The starting design is a nanobody modeled against the S4 domain-containing protein YaaA from Eubacteriales.

Target sequence: MISFKIEGEYIKLDQLLKAASVADSGGQAKIFINAGMVTVNGEVVKQRGKKIYPGDDIMIDQTHIQVIC

Starting nanobody: EVQVVESGGGLVQPGGSLRLSCAASGFSTDGVDYNMAWYRQAPGNQHERVAIIVADGQIFYRDSVKGRFTISRDNAKNTGYLQMNSLKSEDTAVYYCATILVTRGPRPKLYRYWGQGTQVTVSS

In silico complex, binder last:
């Protein structure tokens, strides 16, 4: 599990995956999200711009990211 | 019942090659995107993804295997493959195939299935 601290109110999902180094590039993040391989709080999310808030849990590729403030 | 069976592991010398197979059965592809990935786990290490082929055909490799490993699949047989060339002792691990199904529609669901693994040992 990775704890990822954000500075503002939220971070967009694709930005989170790139900033947390779970995707090699923005292009890879886009493809994984569009393919439905990312869940937020247990639900598949296909929107790259999904707003992610403190307290949200993200799962991608066996990696669990917990967003904190 | 979805089943995933890996095969093709074995003992090989450094520089050698192996071809792993992943047979997946017990599911329908109607309304479902089929993704397939290879993971590995060495003793004392966490699982790591070595390669993935996404339903649209795009392929990603872990940096440490790029140029040495090739992932492919035969959609008619629901069978995936990992060709491993120029093997190194660092590649020694149990290799797992994951079948990753994502339903199409407004509320997609993700289902992930694993086999029991196949041992790859690279030793002199």

Numbering is sequential along each chain and follows no antibody scheme. The binder's CDR2 (I52, V54, Q58, F60) lies across the target's helical residues Q28, I31 and F32, while binder N35, I52, I100 and L110 surround target loop residue M37. CDR3 also reaches target G36, V44 and K46, and the framework meets target D61 and Q62. All structures and binding effects here are computed, and none has been checked by experiment.

The first candidate, P108L/R112I, ranks about level with the start, which remains the running best. Leucine rests on target V44 and K46 just as proline does, and binder position 112 merely goes from grazing target D61 to grazing Q62.

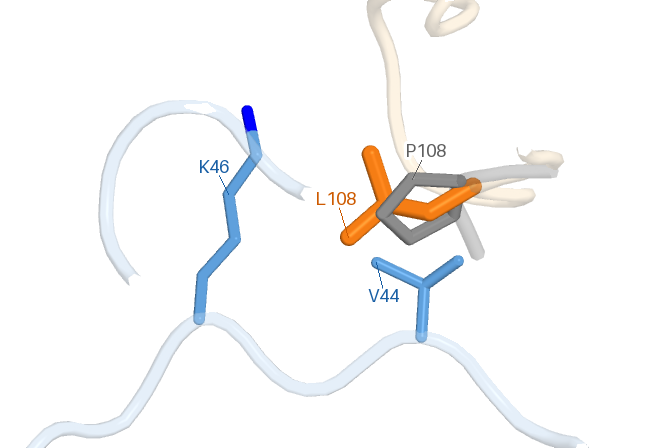
P108L beside target V44 and K46, with the old side chain gray, the new one orange and target residues blue. Only one of the repeated predictions is pictured each time, with dashes for its possible hydrogen bonds; only those that persist from model to model count as bonds in the text.

With F60Y/L110Y, predicted binding is far weaker. Binder F60 normally covers target Q28, I31 and F32, and L110 leans on target M37. These largely nonpolar sites may not suit tyrosine's hydroxyl or size, but the candidate has no reliable pose to check, and neither swap can be blamed alone.

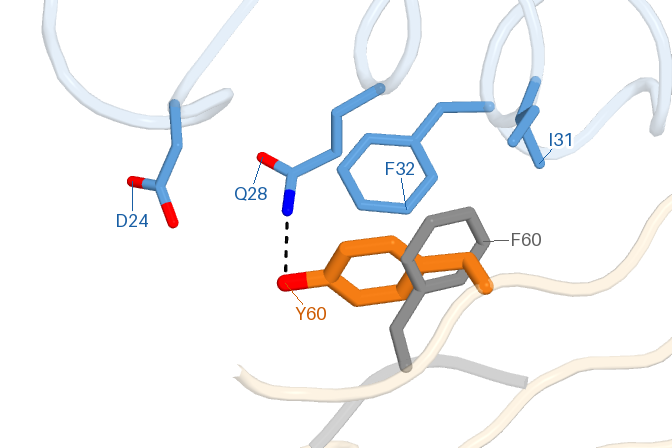
F60Y with target D24, Q28, I31 and F32.

N35H, in CDR1, ranks higher and becomes the running best. Histidine keeps asparagine's contact with target M37, and also sits against target A35 and hydrogen-bonds to its backbone. That added anchor plausibly outweighs the contacts lost between CDR2 and the target helix.

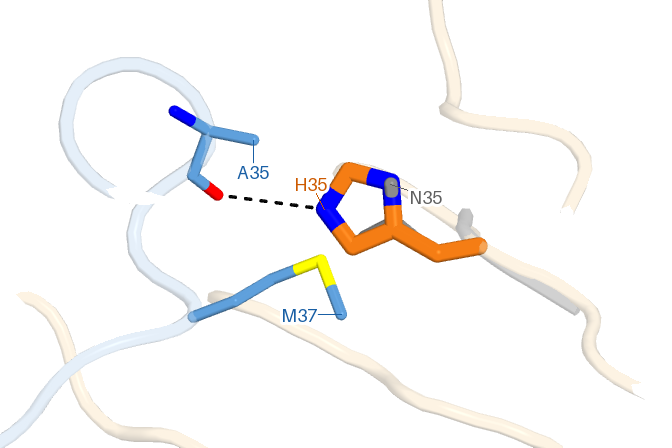
N35H with target A35 and M37.

L110N/R112V is expected to enhance affinity, so both swaps carry forward. Binder position 110 trades leucine's nonpolar contact with target M37 for hydrogen bonds to the G36 and M37 backbone, plus contact with V44. Valine at 112, like arginine, only skims target D61. Elsewhere, binder Q58 regains target I31, and framework R49 exchanges its salt bridge to target D61 for a hydrogen bond to the V22 backbone. Asparagine makes the more visible change, but the credit belongs to the pair.

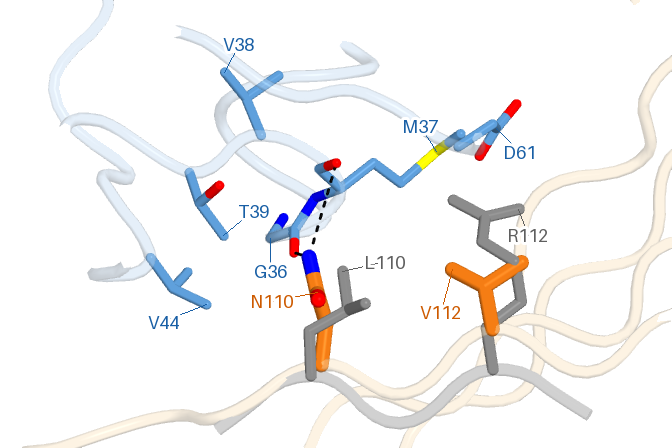
L110N/R112V with target G36, M37, V38, T39, V44 and D61.

N110Y underperforms the running best in silico. Tyrosine lies against target M37 but gives up asparagine's backbone hydrogen bonds and its contact with target V44. Binder R49 returns to its salt bridge, yet the ring seems a poorer fit here than a compact side chain.

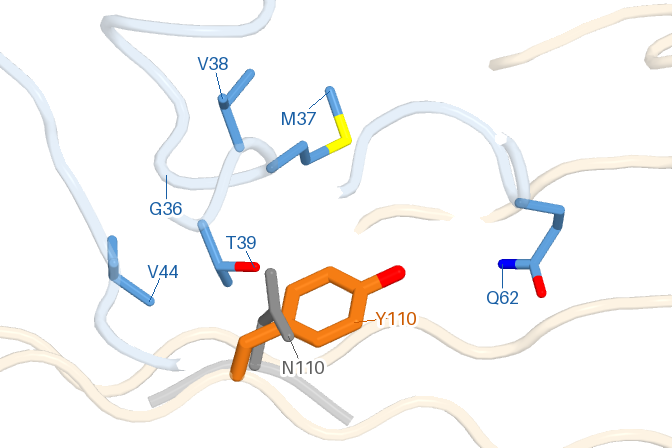
N110Y with target G36, M37, V38, T39, V44 and Q62.

H35N/P108K ranks lower. Binder N35 holds the hydrogen bond to target A35 but loses M37, while binder K108 makes a backbone-to-backbone hydrogen bond with target V44 and leaves K46. Binder N110 also loses its bond to target M37, and framework W114 leaves target Q62. New salt bridges, from binder D33 and R49 to target K46 and D61 respectively, apparently do not compensate.

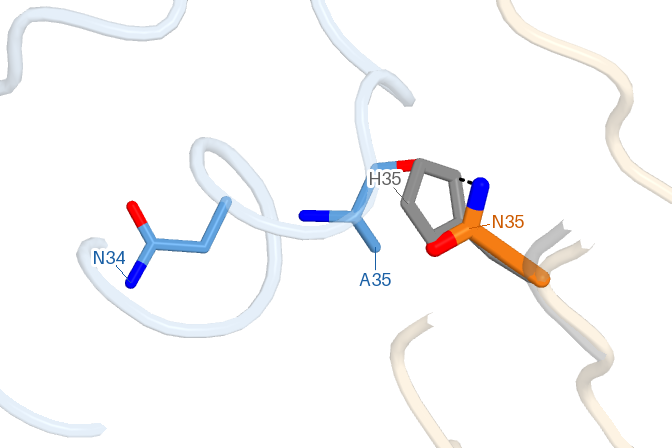
H35N with target N34 and A35, the old binder laid onto the new pose.

V54P/P108G is expected to be a far weaker binder. Beforehand, binder V54 only brushes target I31 and A35, and P108 rests on target V44 and K46. The candidate cannot be placed with confidence. Proline might distort CDR2, and glycine might loosen CDR3.

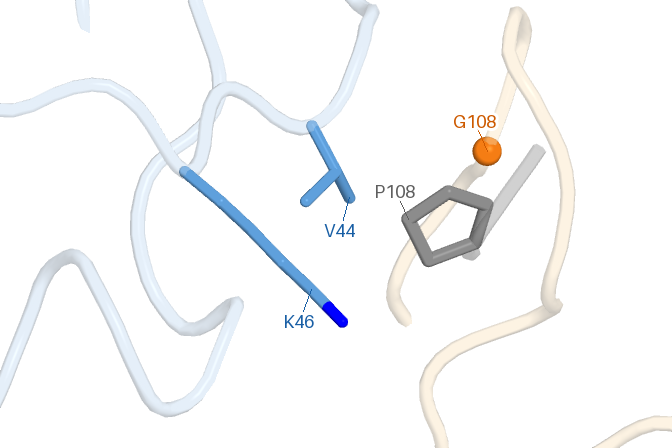
P108G with target V44 and K46.

P108K alone ranks far lower. Lysine keeps target V44 but loses K46, and binder Q58 slips off target I31. A flexible, positive side chain may be a poor replacement for proline beside a target lysine. The contacts do not clearly explain why this swap costs more alone than with H35N.

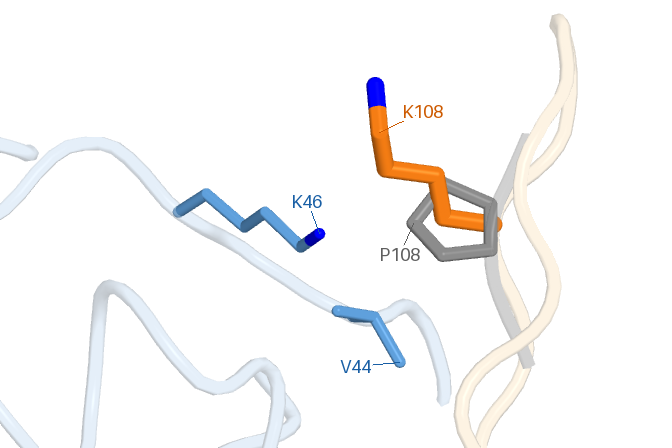
P108K with target V44 and K46.

Q58A/V102S is expected to reduce affinity sharply. In the running best, binder Q58 touches target I31 and binder V102 covers target G36. Both replacements are smaller and could leave those surfaces bare, but there is no dependable pose to confirm it.

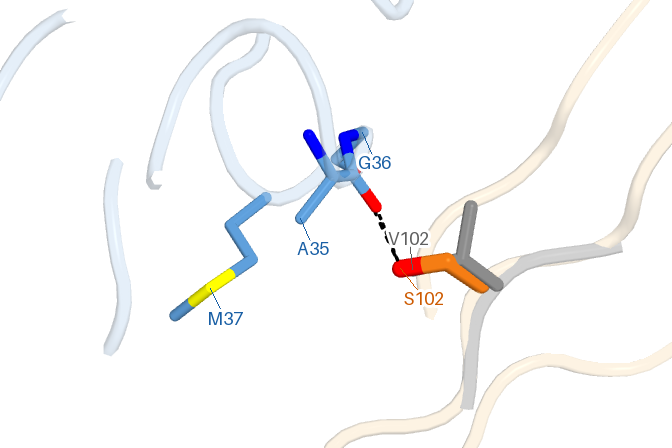
V102S with target A35, G36 and M37.

With Q58I/N110V, predicted binding is stronger, making this the running best. Isoleucine takes over glutamine's contact with target I31, giving it a hydrophobic partner. Valine stays on target V44 while surrendering asparagine's hydrogen bonds, so those are dispensable in this combination. Better nonpolar matching could explain the gain, though the two contributions cannot be separated.

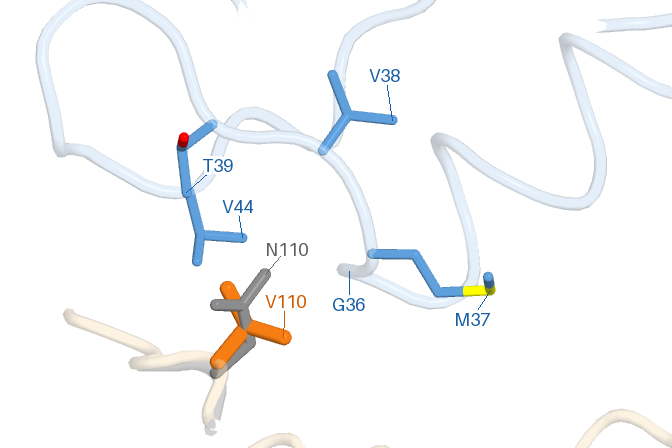
N110V with target G36, M37, V38, T39 and V44.

H35L/P108Y underperforms by a wide margin in silico. Leucine's side chain cannot reproduce histidine's hydrogen bond to target A35, and tyrosine is much bulkier than the proline resting on target V44. Either could matter, and the modeled placement is too uncertain to say which.

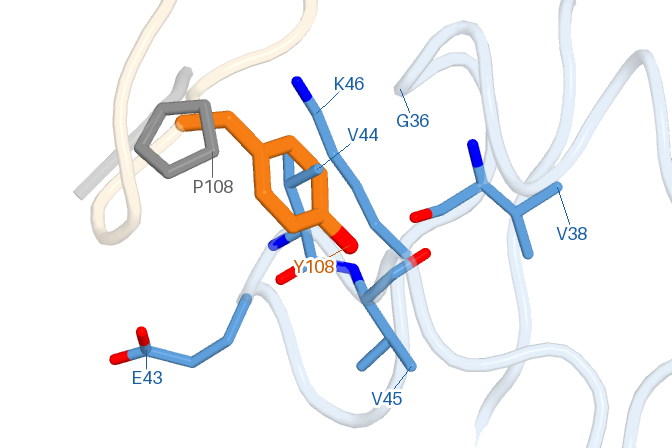
P108Y with target G36, V38, E43, V44, V45 and K46, the candidate laid onto the earlier design's pose.

P108F ranks lower. Phenylalanine reaches both target V44 and K46, whereas proline now touches only V44, so the contacts do not account for the drop. Proline's value may lie in holding the shape of CDR3.

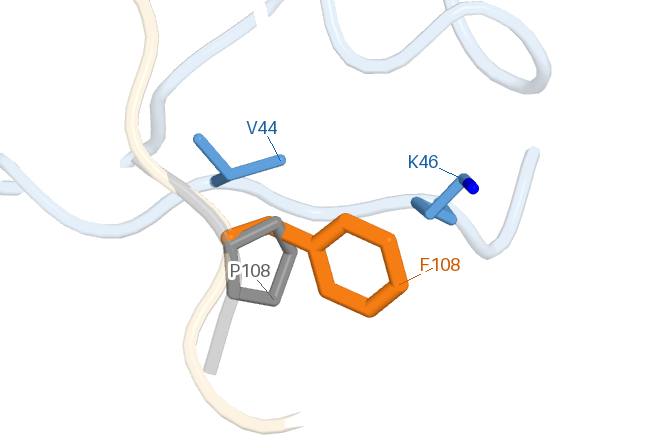
P108F with target V44 and K46.

V110A is expected to be a weaker binder. Valine sits firmly against target V44, while alanine only grazes it and G36. This position seems to need enough side chain to bridge the gap to V44.

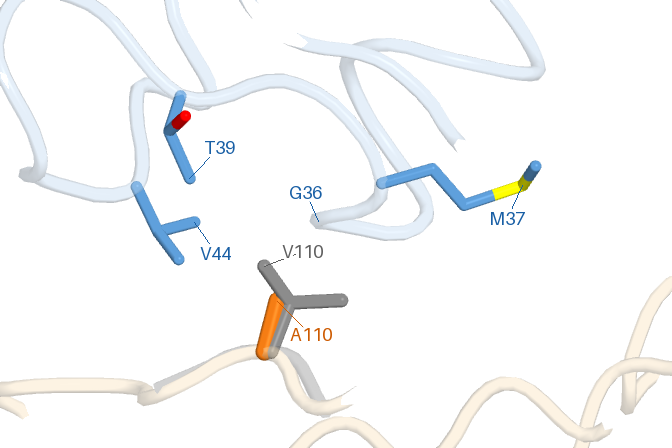
V110A with target G36, M37, T39 and V44.

For V102T/V110N, predicted binding is weaker. Both new side chains hydrogen-bond to the backbone of target G36, and threonine keeps valine's contact there, but binder position 110 shifts from target V44 to M37. The new bonds may not repay the loss of V44 and the cost of stripping water from two polar groups.

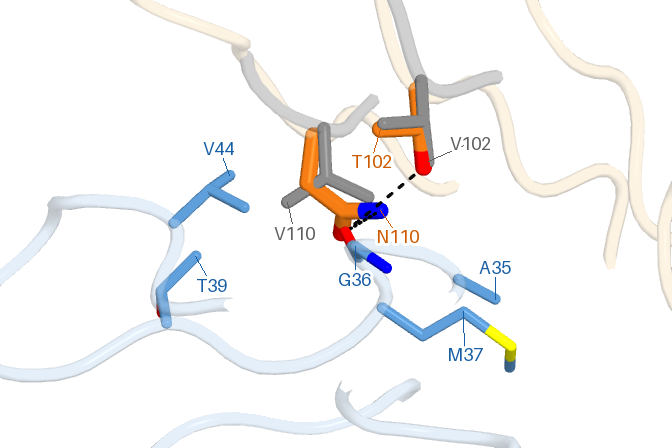
V102T/V110N with target A35, G36, M37, T39 and V44.

I52M/V102M ranks far lower. Binder I52 fits against target F32 and M37, and binder V102 against target G36. Longer, more flexible methionines may fit these sites less well than branched side chains, although the candidate gives no trustworthy pose to inspect.

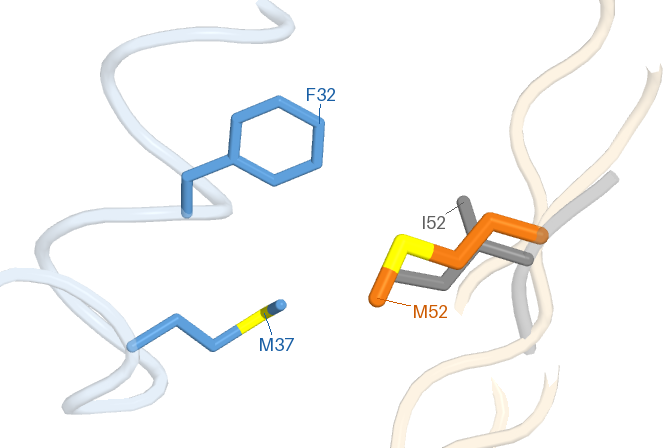
I52M with target F32 and M37.

I100L/V112I is expected to reduce affinity greatly. Binder position 100 still meets target M37, position 112 still meets target D61, and binder R49 even recovers its salt bridge to D61. The contacts leave the loss unexplained, though exact side-chain shape may matter at one or both sites.

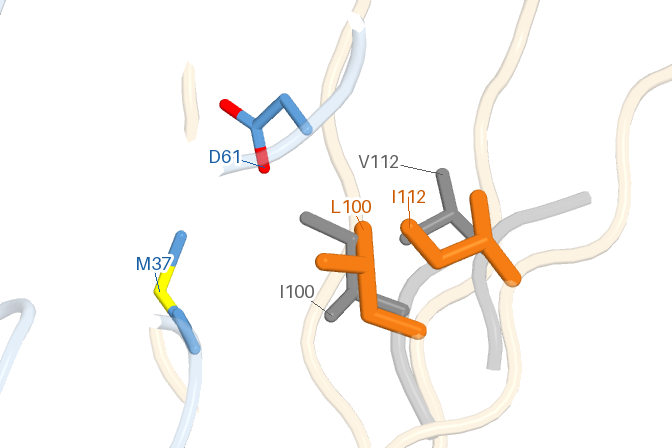
I100L/V112I with target M37 and D61.

The overall best is the Q58I/N110V candidate, which differs from the start by N35H/Q58I/L110V/R112V. It ranks far higher than the start, and its interface is predicted with confidence.

Final nanobody: EVQVVESGGGLVQPGGSLRLSCAASGFSTDGVDYHMAWYRQAPGNQHERVAIIVADGIIFYRDSVKGRFTISRDNAKNTGYLQMNSLKSEDTAVYYCATILVTRGPRPKVYVYWGQGTQVTVSS

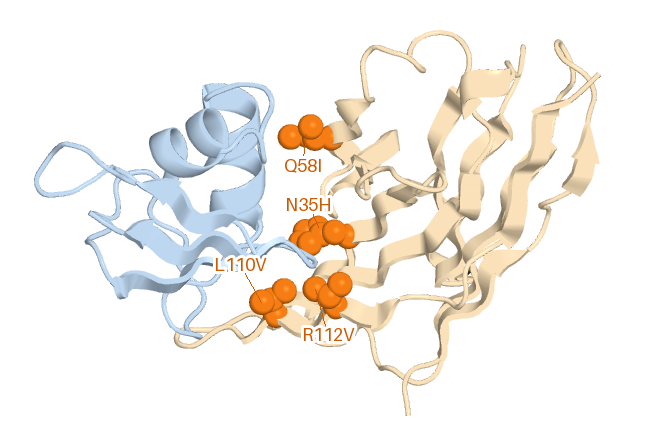
The final complex, with the target pale blue, the binder pale orange and the side chains that differ from the start as orange spheres.

Against this target, the predictions favor a closely fitted, mostly nonpolar surface with a few polar anchors. Hydrophobic I52, I58 and F60 in CDR2 cover the target helix around I31 and F32. Histidine at binder position 35 both bonds to the target A35 backbone and touches M37. In CDR3, branched I100, V102 and V110 meet target M37, G36 and V44 respectively, and nothing tried at 108 improves on proline. Binder Y39 hydrogen-bonds to target D61, and binder H47, V112 and W114 complete the patch over target D61 and Q62.

The predictions disfavor lysine or phenylalanine at binder position 108, and tyrosine or alanine at 110. Candidates that replace binder H35, I52, V54, F60, I100 or V102 also rank lower, though those swaps all come in pairs. Avoid adding hydrogen bonds or salt bridges at the expense of fit, since several candidates gain them and still have weaker predicted binding.